# Side-chain chemistry at a minibinder interface with a Mycetocola head-tail adaptor protein

A site that mixes exposed aromatic and methionine side chains with charged ones poses a double problem: a binder must cover the nonpolar surface without stranding the polar groups beside it. The head-tail adaptor protein from Mycetocola presented such a site, built mostly from β-strands, to a helical minibinder of 92 residues.

Target sequence: MTRRVSETADWFRFVSGGEDPHGQPIGSFAPAAPLPVLAVEEMTSTQPRTPGHDRLIRTATVYVPADSELSVHDRVSLRGRTYAVESEPRSWWHPSMGPMGMVVDLRHVQG

Starting binder: GKKERQKEIRELISLLEHVAKNAANAQEALALVKFFIREFGYSKDPKVQRLARRLMRIVKRAVKRIKKKGRHPTMKDMKRLIKELVKVLKAQ

The two are predicted to dock like this:
């Protein structure tokens, strides 16, 4: 299941300490670990224009090996930006070739 | 030879059609389309290498055209693009 790695990102595993009163996760991040990245597509968009402010939203979609252990709330540092894993990583399967990798949606985080 | 080239072409067609059916959004579809074309282009067959470059050029021009209109590709755009790529592949 080895595919040509395009680049290596830094993966910061989220270590849960529970939730705050509003249901938001509380925790910390483990030290960086290498994450092989097979493909990456970055996108910058503007949110709806409201009086006074245009807001830039940066997202990325990464394709990673099938055995990658990313989960929601983890962070990934890629191409000079830190992203949060926005949703549950999705296995990408092909009917005749089987499991091929995982697709992970990322959203840029400030700071 | 030609037999091996046709196998590589059929595999790429299958992968691209699967992306069109199963990608959750256009950004995912575009990432996967570019990846599979790139992997296809690592073939030892010079005709496949040239075909991969042609396919990638089609992708990049289509995305650039959409972005010149001030927006990002949609899944409808990606499905149309994949259909075009498959048509080129089947003509080989």
């Amino acid at each position: 299941m080895t595919r040509r790695v395009s680049e290596t990102a830094d993966w910061f595993r989220f270590v849960s300490g529970g939730e705050d009163p509003h249901g938001q996760p509380i925790g910390s991040f483990a030290p960086a670990a290498p994450l092989p990245v097979l493909a990456v597509e970055e996108m910058t968009s503007t949110q709806p224009r409201t009086p006074g402010h245009d807001r830039l939203i940066r997202t990325a979609t990464v394709y990673v090996p099938a055995d990658s252990e990313l989960s929601v709330h983890d962070r990934v540092s890629l191409r000079g930006r830190t992203y949060a894993v926005e949703s549950e990583p999705r296995s990408w399967w092909h009917p005749s070739m089987g499991p091929m990798g995982m697709v992970v949606d990322l959203r840029h985080v400030q700071g | 030879g030609k037999k091996e080239r046709q196998k590589e072409i059929r595999e790429l067609i299958s992968l691209l059609e699967h992306v069109a059916k199963n990608a959750a959004n256009a950004q995912e579809a575009l990432a996967l389309v570019k990846f599979f074309i790139r992997e296809f282009g690592y073939s030892k067959d010079p005709k496949v290498q040239r075909l991969a470059r042609r396919l990638m050029r089609i992708v990049k021009r289509a995305v650039k055209r959409i972005k010149k209109k001030g927006r990002h590709p949609t899944m409808k755009d990606m499905k149309r693009l994949i259909k075009e790529l498959v048509k080129v592949l089947k003509a080989q």

All structures and effects on binding were computed predictions, plausible but unmeasured. A script made each candidate from the best design so far, termed the reference. Below, three-letter names denote target residues unless assigned to the binder.

## The Trp92 surface and its surroundings

The first candidate changed histidine 18 to aspartate and tyrosine 42 to glutamine. The histidine, in helix 1, had rested on Trp92, His94 and Pro95 and hydrogen-bonded to the Trp93 backbone; the tyrosine, in helix 2, had touched Arg4. Against the reference, the pair likely lost on predicted binding. Glutamine still met Arg4, but aspartate only grazed the target, suggesting that the ring's packing and hydrogen bond were missed.

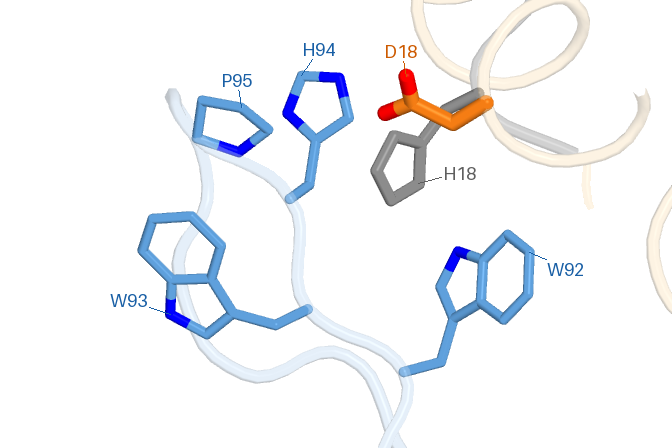
Histidine 18 to aspartate near Trp92, Trp93, His94 and Pro95, with the old side chain gray, the new one orange and target residues blue. These views use one predicted model apiece and draw its polar contacts as dashes; the discussion ignores those that don't recur across predictions.

In helix 2, phenylalanine 36 to valine was paired with glutamate 39 to lysine. The ring had covered Trp92 and Met100, while the glutamate had brushed Arg4. Together, the substitutions appeared to disfavor modelled binding. Valine, probably too short, held no lasting contact, and lysine scarcely reached Met100.

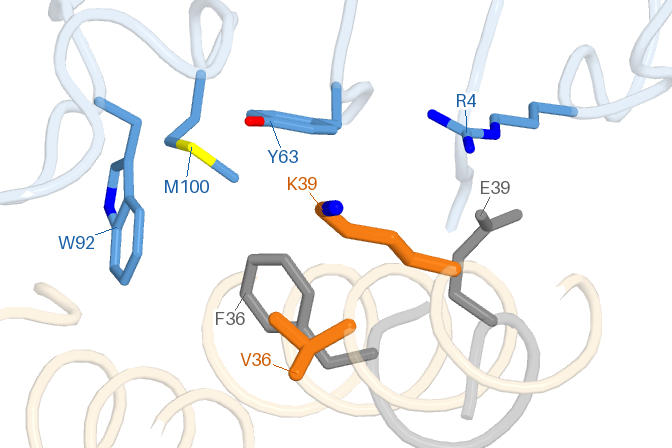
Phenylalanine 36 to valine and glutamate 39 to lysine, with Arg4, Trp92 and Met100.

Leucine 15 to valine altered a helix 1 contact with His94, Met97 and Met100, and alanine 24 to valine a loop residue skimming Arg90. This binder was predicted to roughly match the reference, which was retained. Position 15 kept only Met97 while position 24 settled against Arg90, so loss and gain may have cancelled.

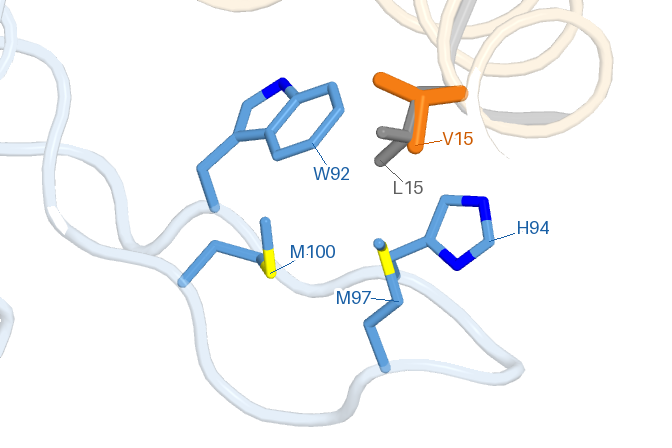
Leucine 15 to valine, with His94, Met97 and Met100.

Leucine 32 to phenylalanine came with histidine 72 to lysine. The helix 2 leucine had contacted Tyr63, Trp92 and Val103; the loop histidine had touched Met43 and hydrogen-bonded to the Thr44 backbone. Predicted binding fell below the reference. Phenylalanine kept the same partners, whereas lysine lay against Met43 and Ser45 without the hydrogen bond, a possible source of the loss.

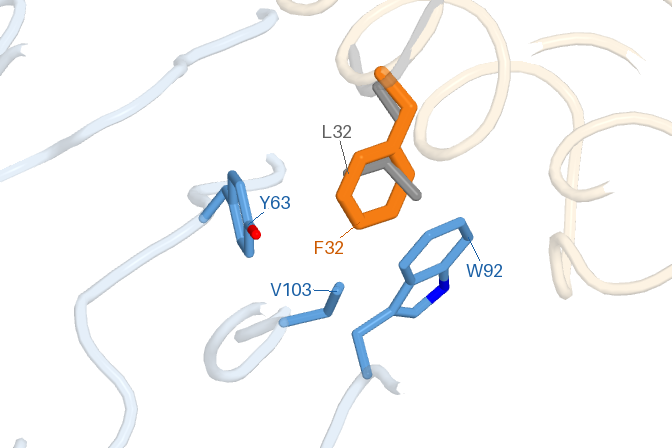
Leucine 32 to phenylalanine, with Tyr63, Trp92 and Val103.

Leucine 32 to arginine and tyrosine 42 to arginine altered the contacts with that nonpolar patch and with Arg4, respectively. The pair appeared to disfavor computed binding strongly. Position 32 kept only Trp92, and position 42 pressed a positive charge against Arg4. Poorer packing and repulsion plausibly both contributed.

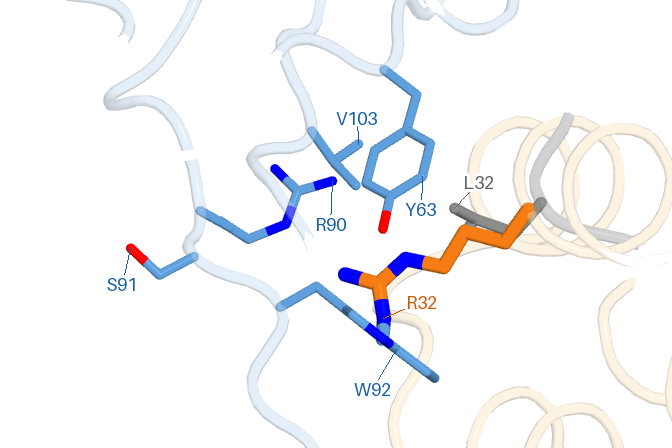
Leucine 32 to arginine, with Tyr63, Arg90, Trp92 and Val103.

Lysine 34 to methionine and phenylalanine 36 to methionine changed helix 2 residues that had, respectively, formed a salt bridge with Glu41 and covered Trp92 and Met100. This candidate was predicted to underperform the reference. The salt bridge disappeared and position 36 retained only Trp92; either change could have been responsible.

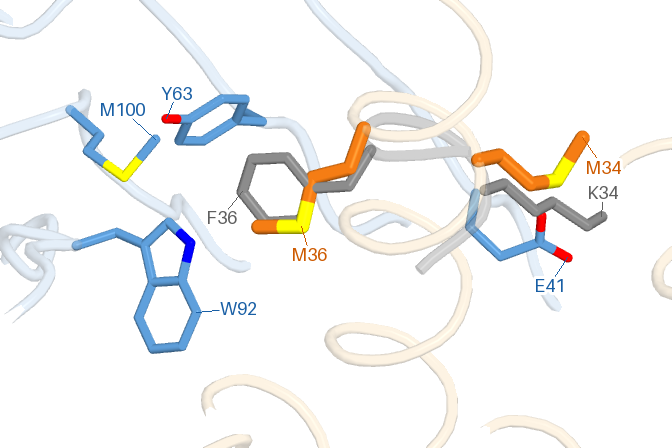
Lysine 34 and phenylalanine 36 to methionine, with Glu41, Trp92 and Met100.

## Arg4 and the strands around Thr61

Glutamine 27 to tyrosine accompanied arginine 38 to tyrosine, both in helix 2. The glutamine had nestled among Glu41, Met43, Ala60 and Thr61, hydrogen-bonding to Thr59 and Thr61; the arginine had grazed Leu38. Against the reference, the pair likely lost on modelled binding. Position 38 reached Arg4, but position 27 kept only Met43, and binder His72 lost its bond to Thr44. A bulky ring probably fitted the polar niche poorly.

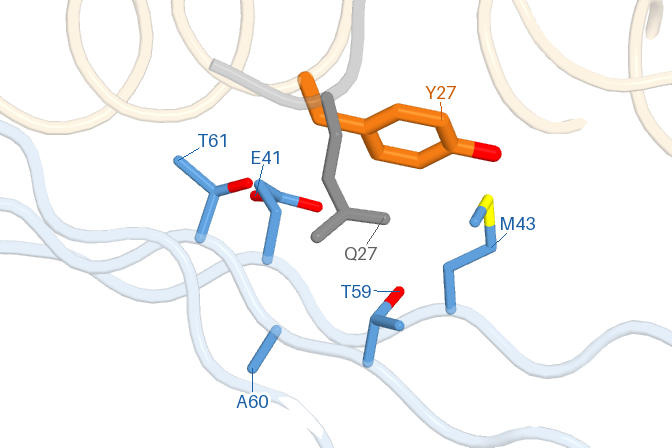
Glutamine 27 to tyrosine, with Glu41, Met43, Thr59 and Thr61.

Glutamate 11 to methionine, in helix 1, and tyrosine 42 to aspartate replaced residues touching Met97 and Arg4, respectively. Together they appeared to favor predicted binding, and both entered the reference. Methionine stayed on Met97, aspartate formed a salt bridge with Arg4, and helix 2 gained packing against Glu41 and Arg4. Charge pairing was a plausible cause, although neither substitution was tested alone.

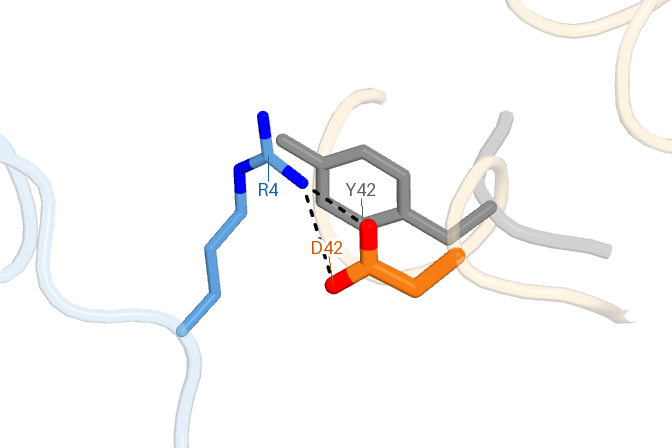
Tyrosine 42 to aspartate, with Arg4.

Alanine 31 to methionine was combined with leucine 32 to phenylalanine. In the new reference, the alanine had touched Glu41, and the leucine Tyr63 and Trp92. This binder was predicted to outperform the reference and replaced it. Methionine extended across Ala39, Val40, Glu41, Thr61, Val62 and Tyr63, while phenylalanine added Val103. Fuller coverage of the strands apparently outweighed losses elsewhere, including the hydrogen bond from binder Gln27 to Thr61.

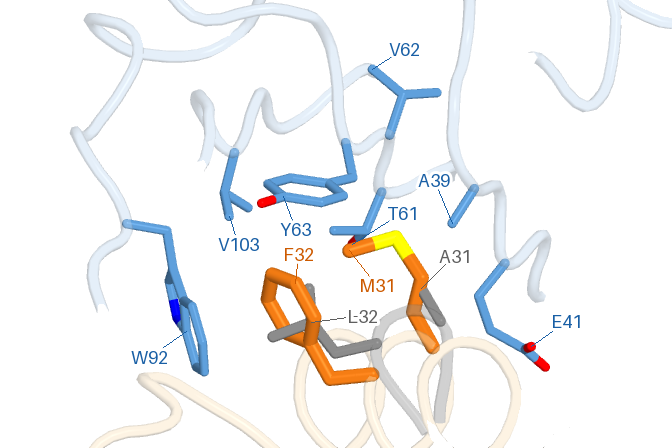
Alanine 31 to methionine and leucine 32 to phenylalanine, with Ala39, Thr61, Tyr63 and Trp92.

Next came phenylalanine 35 to leucine and histidine 72 to asparagine. The helix 2 ring had lain on Leu38, Ala39 and Tyr63, and the histidine had engaged Met43 and Thr44. The pair likely won on predicted binding and was carried forward. Leucine kept Ala39 and Tyr63, and asparagine preserved both loop interactions. Binder Met31 now reached Val103 and binder Gln27 bonded to the Thr59 backbone, so the smaller residues may have let the helix settle.

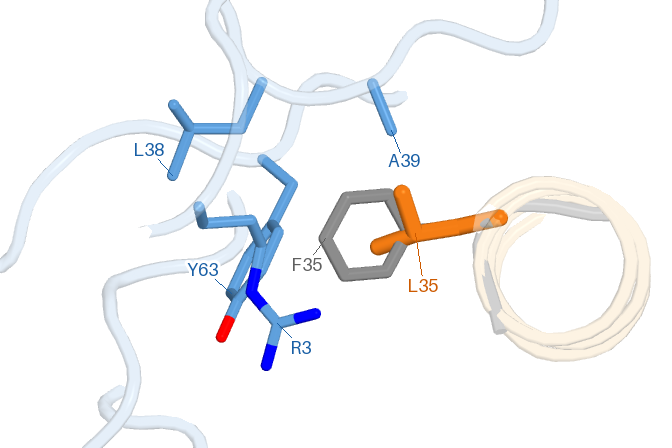
Phenylalanine 35 to leucine, with Leu38, Ala39 and Tyr63.

Methionine 31 to isoleucine and phenylalanine 32 to leucine changed the residues spanning the strands from Ala39 to Trp92. Jointly they appeared to disfavor modelled binding sharply. Leucine kept the ring's partners, but isoleucine missed Tyr63 and Val103, and binder Gln27 no longer bonded to Thr59. A shorter, β-branched side chain may have lacked methionine's reach.

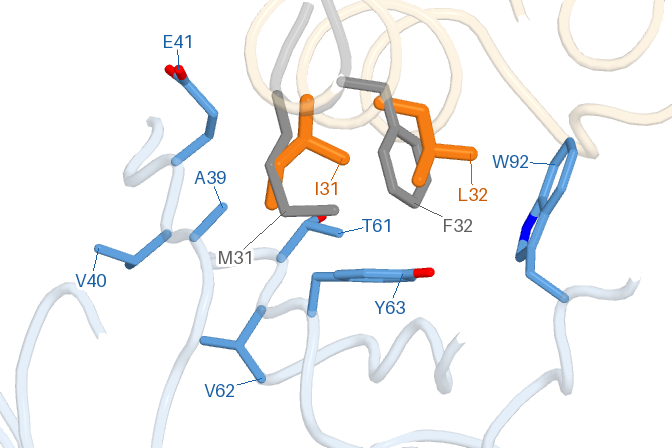
Methionine 31 to isoleucine and phenylalanine 32 to leucine, with Ala39, Thr61, Tyr63 and Trp92.

Leucine 30 to lysine altered a helix 2 contact with Glu41, and leucine 35 to methionine those with Ala39 and Tyr63. The candidate trailed the reference in computed binding. Lysine nevertheless gained a salt bridge with Glu41, and methionine added Arg3. These contacts did not explain the result, although binder Met31 and Lys34 lost some packing.

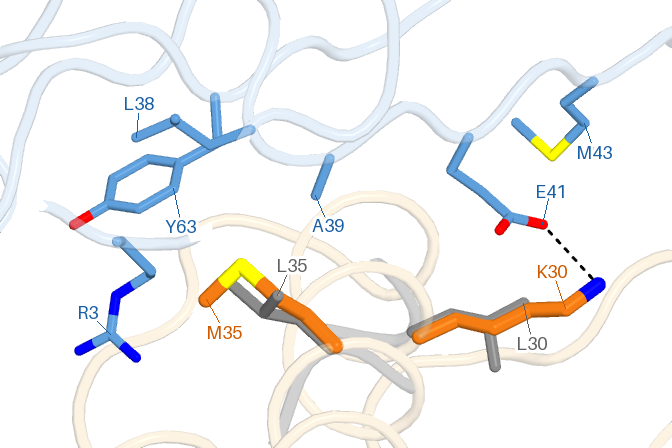
Leucine 30 to lysine and leucine 35 to methionine, with Arg3, Ala39, Glu41 and Tyr63.

## The aromatic patch and the Arg4 and Met43 flanks

Phenylalanine 32 to valine was paired with aspartate 42 to glutamate. The ring had covered Tyr63, Trp92 and Val103, and the aspartate had paired with Arg4. Against the reference, the candidate likely lost on predicted binding. Glutamate preserved the salt bridge while valine gave up Val103, which suggested an underfilled patch.

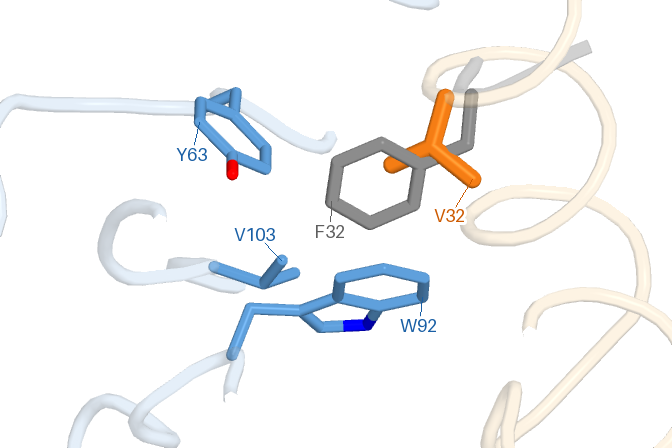
Phenylalanine 32 to valine, with Tyr63, Trp92 and Val103.

Arginine 38 to leucine came with proline 73 to tyrosine. The arginine had hydrogen-bonded to the target's Leu38 backbone while lying near the like-charged Arg4; the loop proline had skimmed Met43. The pair appeared to disfavor computed binding strongly. Tyrosine rested on Met43, but leucine hardly reached Arg4. Losing the hydrogen bond or proline's rigidity may have outweighed any relief from repulsion.

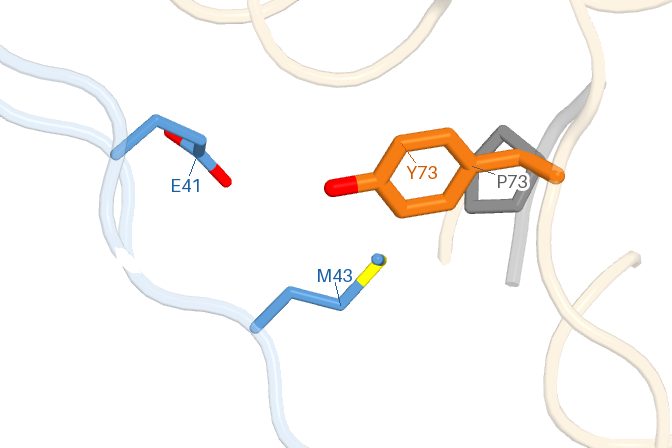
Proline 73 to tyrosine, with Glu41 and Met43.

Glutamate 39 to arginine changed a residue brushing Arg3, and asparagine 72 to serine the partner of Met43 and Thr44. This binder was predicted to underperform the reference. Arginine contacted Met1 and Arg4 and bonded to the latter's backbone, but brought like charges together. Serine, probably too short, lost the bond to Thr44.

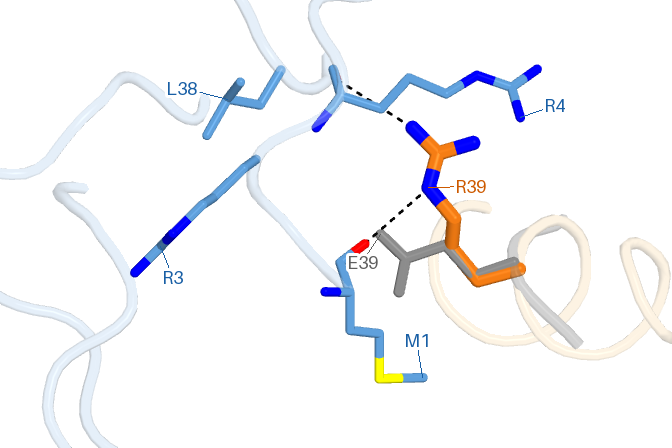
Glutamate 39 to arginine, with Met1, Arg3 and Arg4.

## The Arg90 edge

Glutamate 28 to aspartate accompanied phenylalanine 32 to isoleucine. The helix 2 glutamate had formed a salt bridge with Arg90, hydrogen-bonded to Trp92 and touched Val103, beside the ring on Tyr63, Trp92 and Val103. Predicted binding fell far below the reference. Aspartate kept only the salt bridge and isoleucine only Trp92, suggesting that charge could not make up for lost reach and packing.

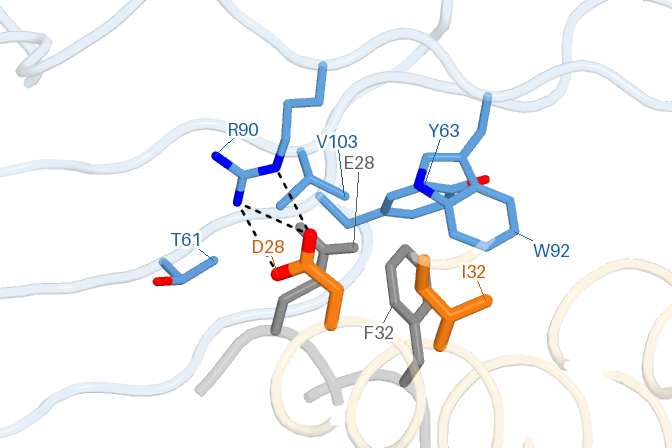
Glutamate 28 to aspartate and phenylalanine 32 to isoleucine, with Tyr63, Arg90, Trp92 and Val103.

Glutamate 28 to valine changed the same partner of Arg90, while leucine 30 to valine shortened a residue lying on Glu41. Together they appeared to disfavor modelled binding. The valines still touched Val103 and Glu41, respectively, but the polar links to Arg90 and Trp92 were gone, a likely cost.

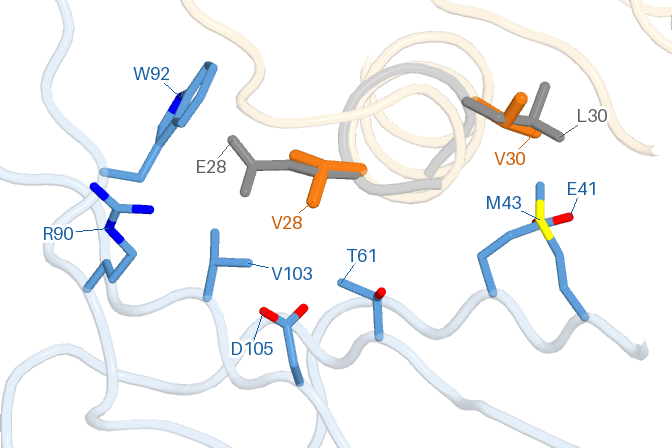
Glutamate 28 and leucine 30 to valine, with Glu41, Arg90, Trp92 and Val103.

Glutamate 28 to tyrosine and leucine 30 to alanine again altered the contacts around Arg90 and Glu41. The binder carrying them was predicted to underperform the reference by a wide margin. Tyrosine met only Val103, and alanine remained against Glu41. The missing carboxylate probably mattered, though the contacts did not explain the larger drop than with valines.

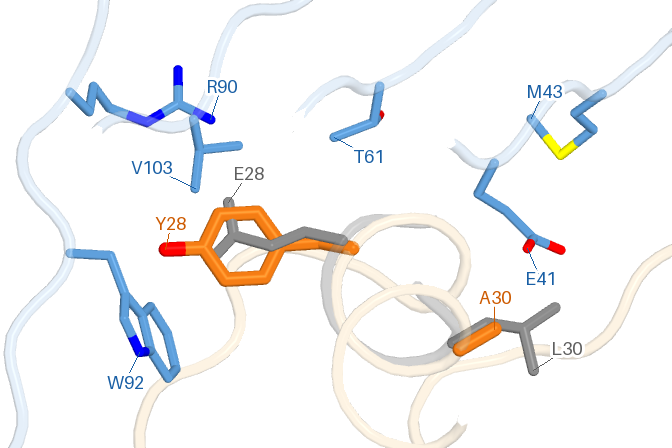
Glutamate 28 to tyrosine and leucine 30 to alanine, with Glu41, Arg90 and Val103.

Glutamate 28 to lysine and aspartate 42 to threonine replaced the acidic partners of Arg90 and Arg4. Against the reference, the pair likely lost heavily on predicted binding. Lysine touched Thr61 and Val103 and paired with Asp105, while threonine made no persistent contact. The new salt bridge apparently could not replace those to the arginines.

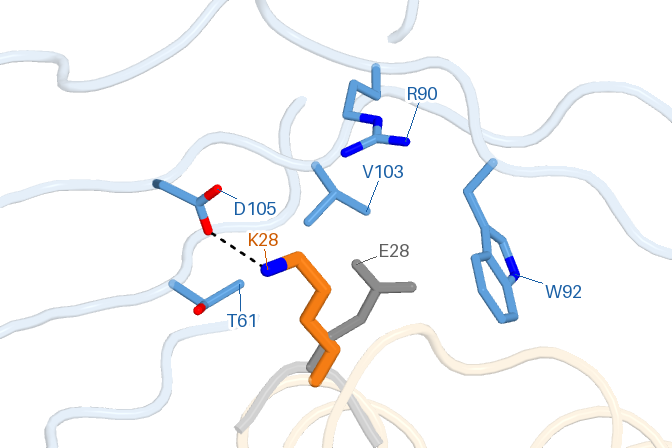
Glutamate 28 to lysine, with Thr61, Arg90, Val103 and Asp105.

## The interface as a whole

The best design carried the binder residues Met11, Met31, Phe32, Leu35, Asp42 and Asn72. It was predicted to bind far better than the starting design, with a confidently modelled interface.

Final binder: GKKERQKEIRMLISLLEHVAKNAANAQEALMFVKLFIREFGDSKDPKVQRLARRLMRIVKRAVKRIKKKGRNPTMKDMKRLIKELVKVLKAQ

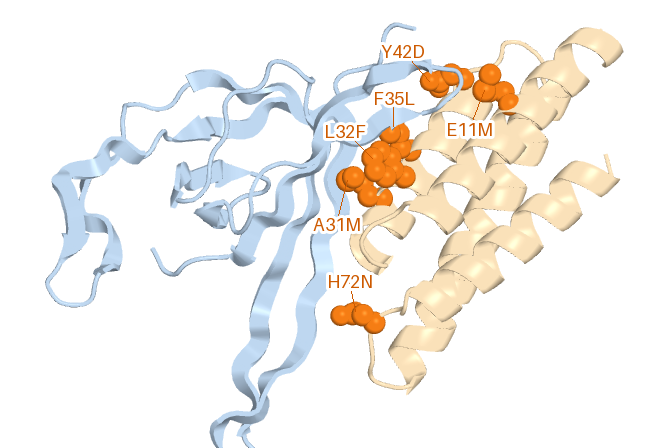
The final complex, with the target pale blue, the binder pale orange and side chains that differ from the start as orange spheres.

Because substitutions came in pairs, preferences at single positions remained inferences. The predictions favored a nonpolar center on binder helix 2: a long, flexible methionine at 31 across the strands, phenylalanines at 32 and 36 against Trp92, and a compact leucine at 35. Phenylalanine at 32 depended on context, accompanying a gain with methionine at 31 and a loss with lysine at 72.

Around this center, the predictions favored complementary charges, with glutamate at 28 for Arg90, lysine at 34 for Glu41 and aspartate at 42 for Arg4. They also favored side chains that hydrogen-bonded to the target backbone: histidine at 18, glutamine at 27, arginine at 38 and asparagine at 72. They weighed against β-branched residues at 31, 32 or 36, a bulky ring at 27, positive charge at 32, 39 or 42, and every tested replacement of the glutamate at 28.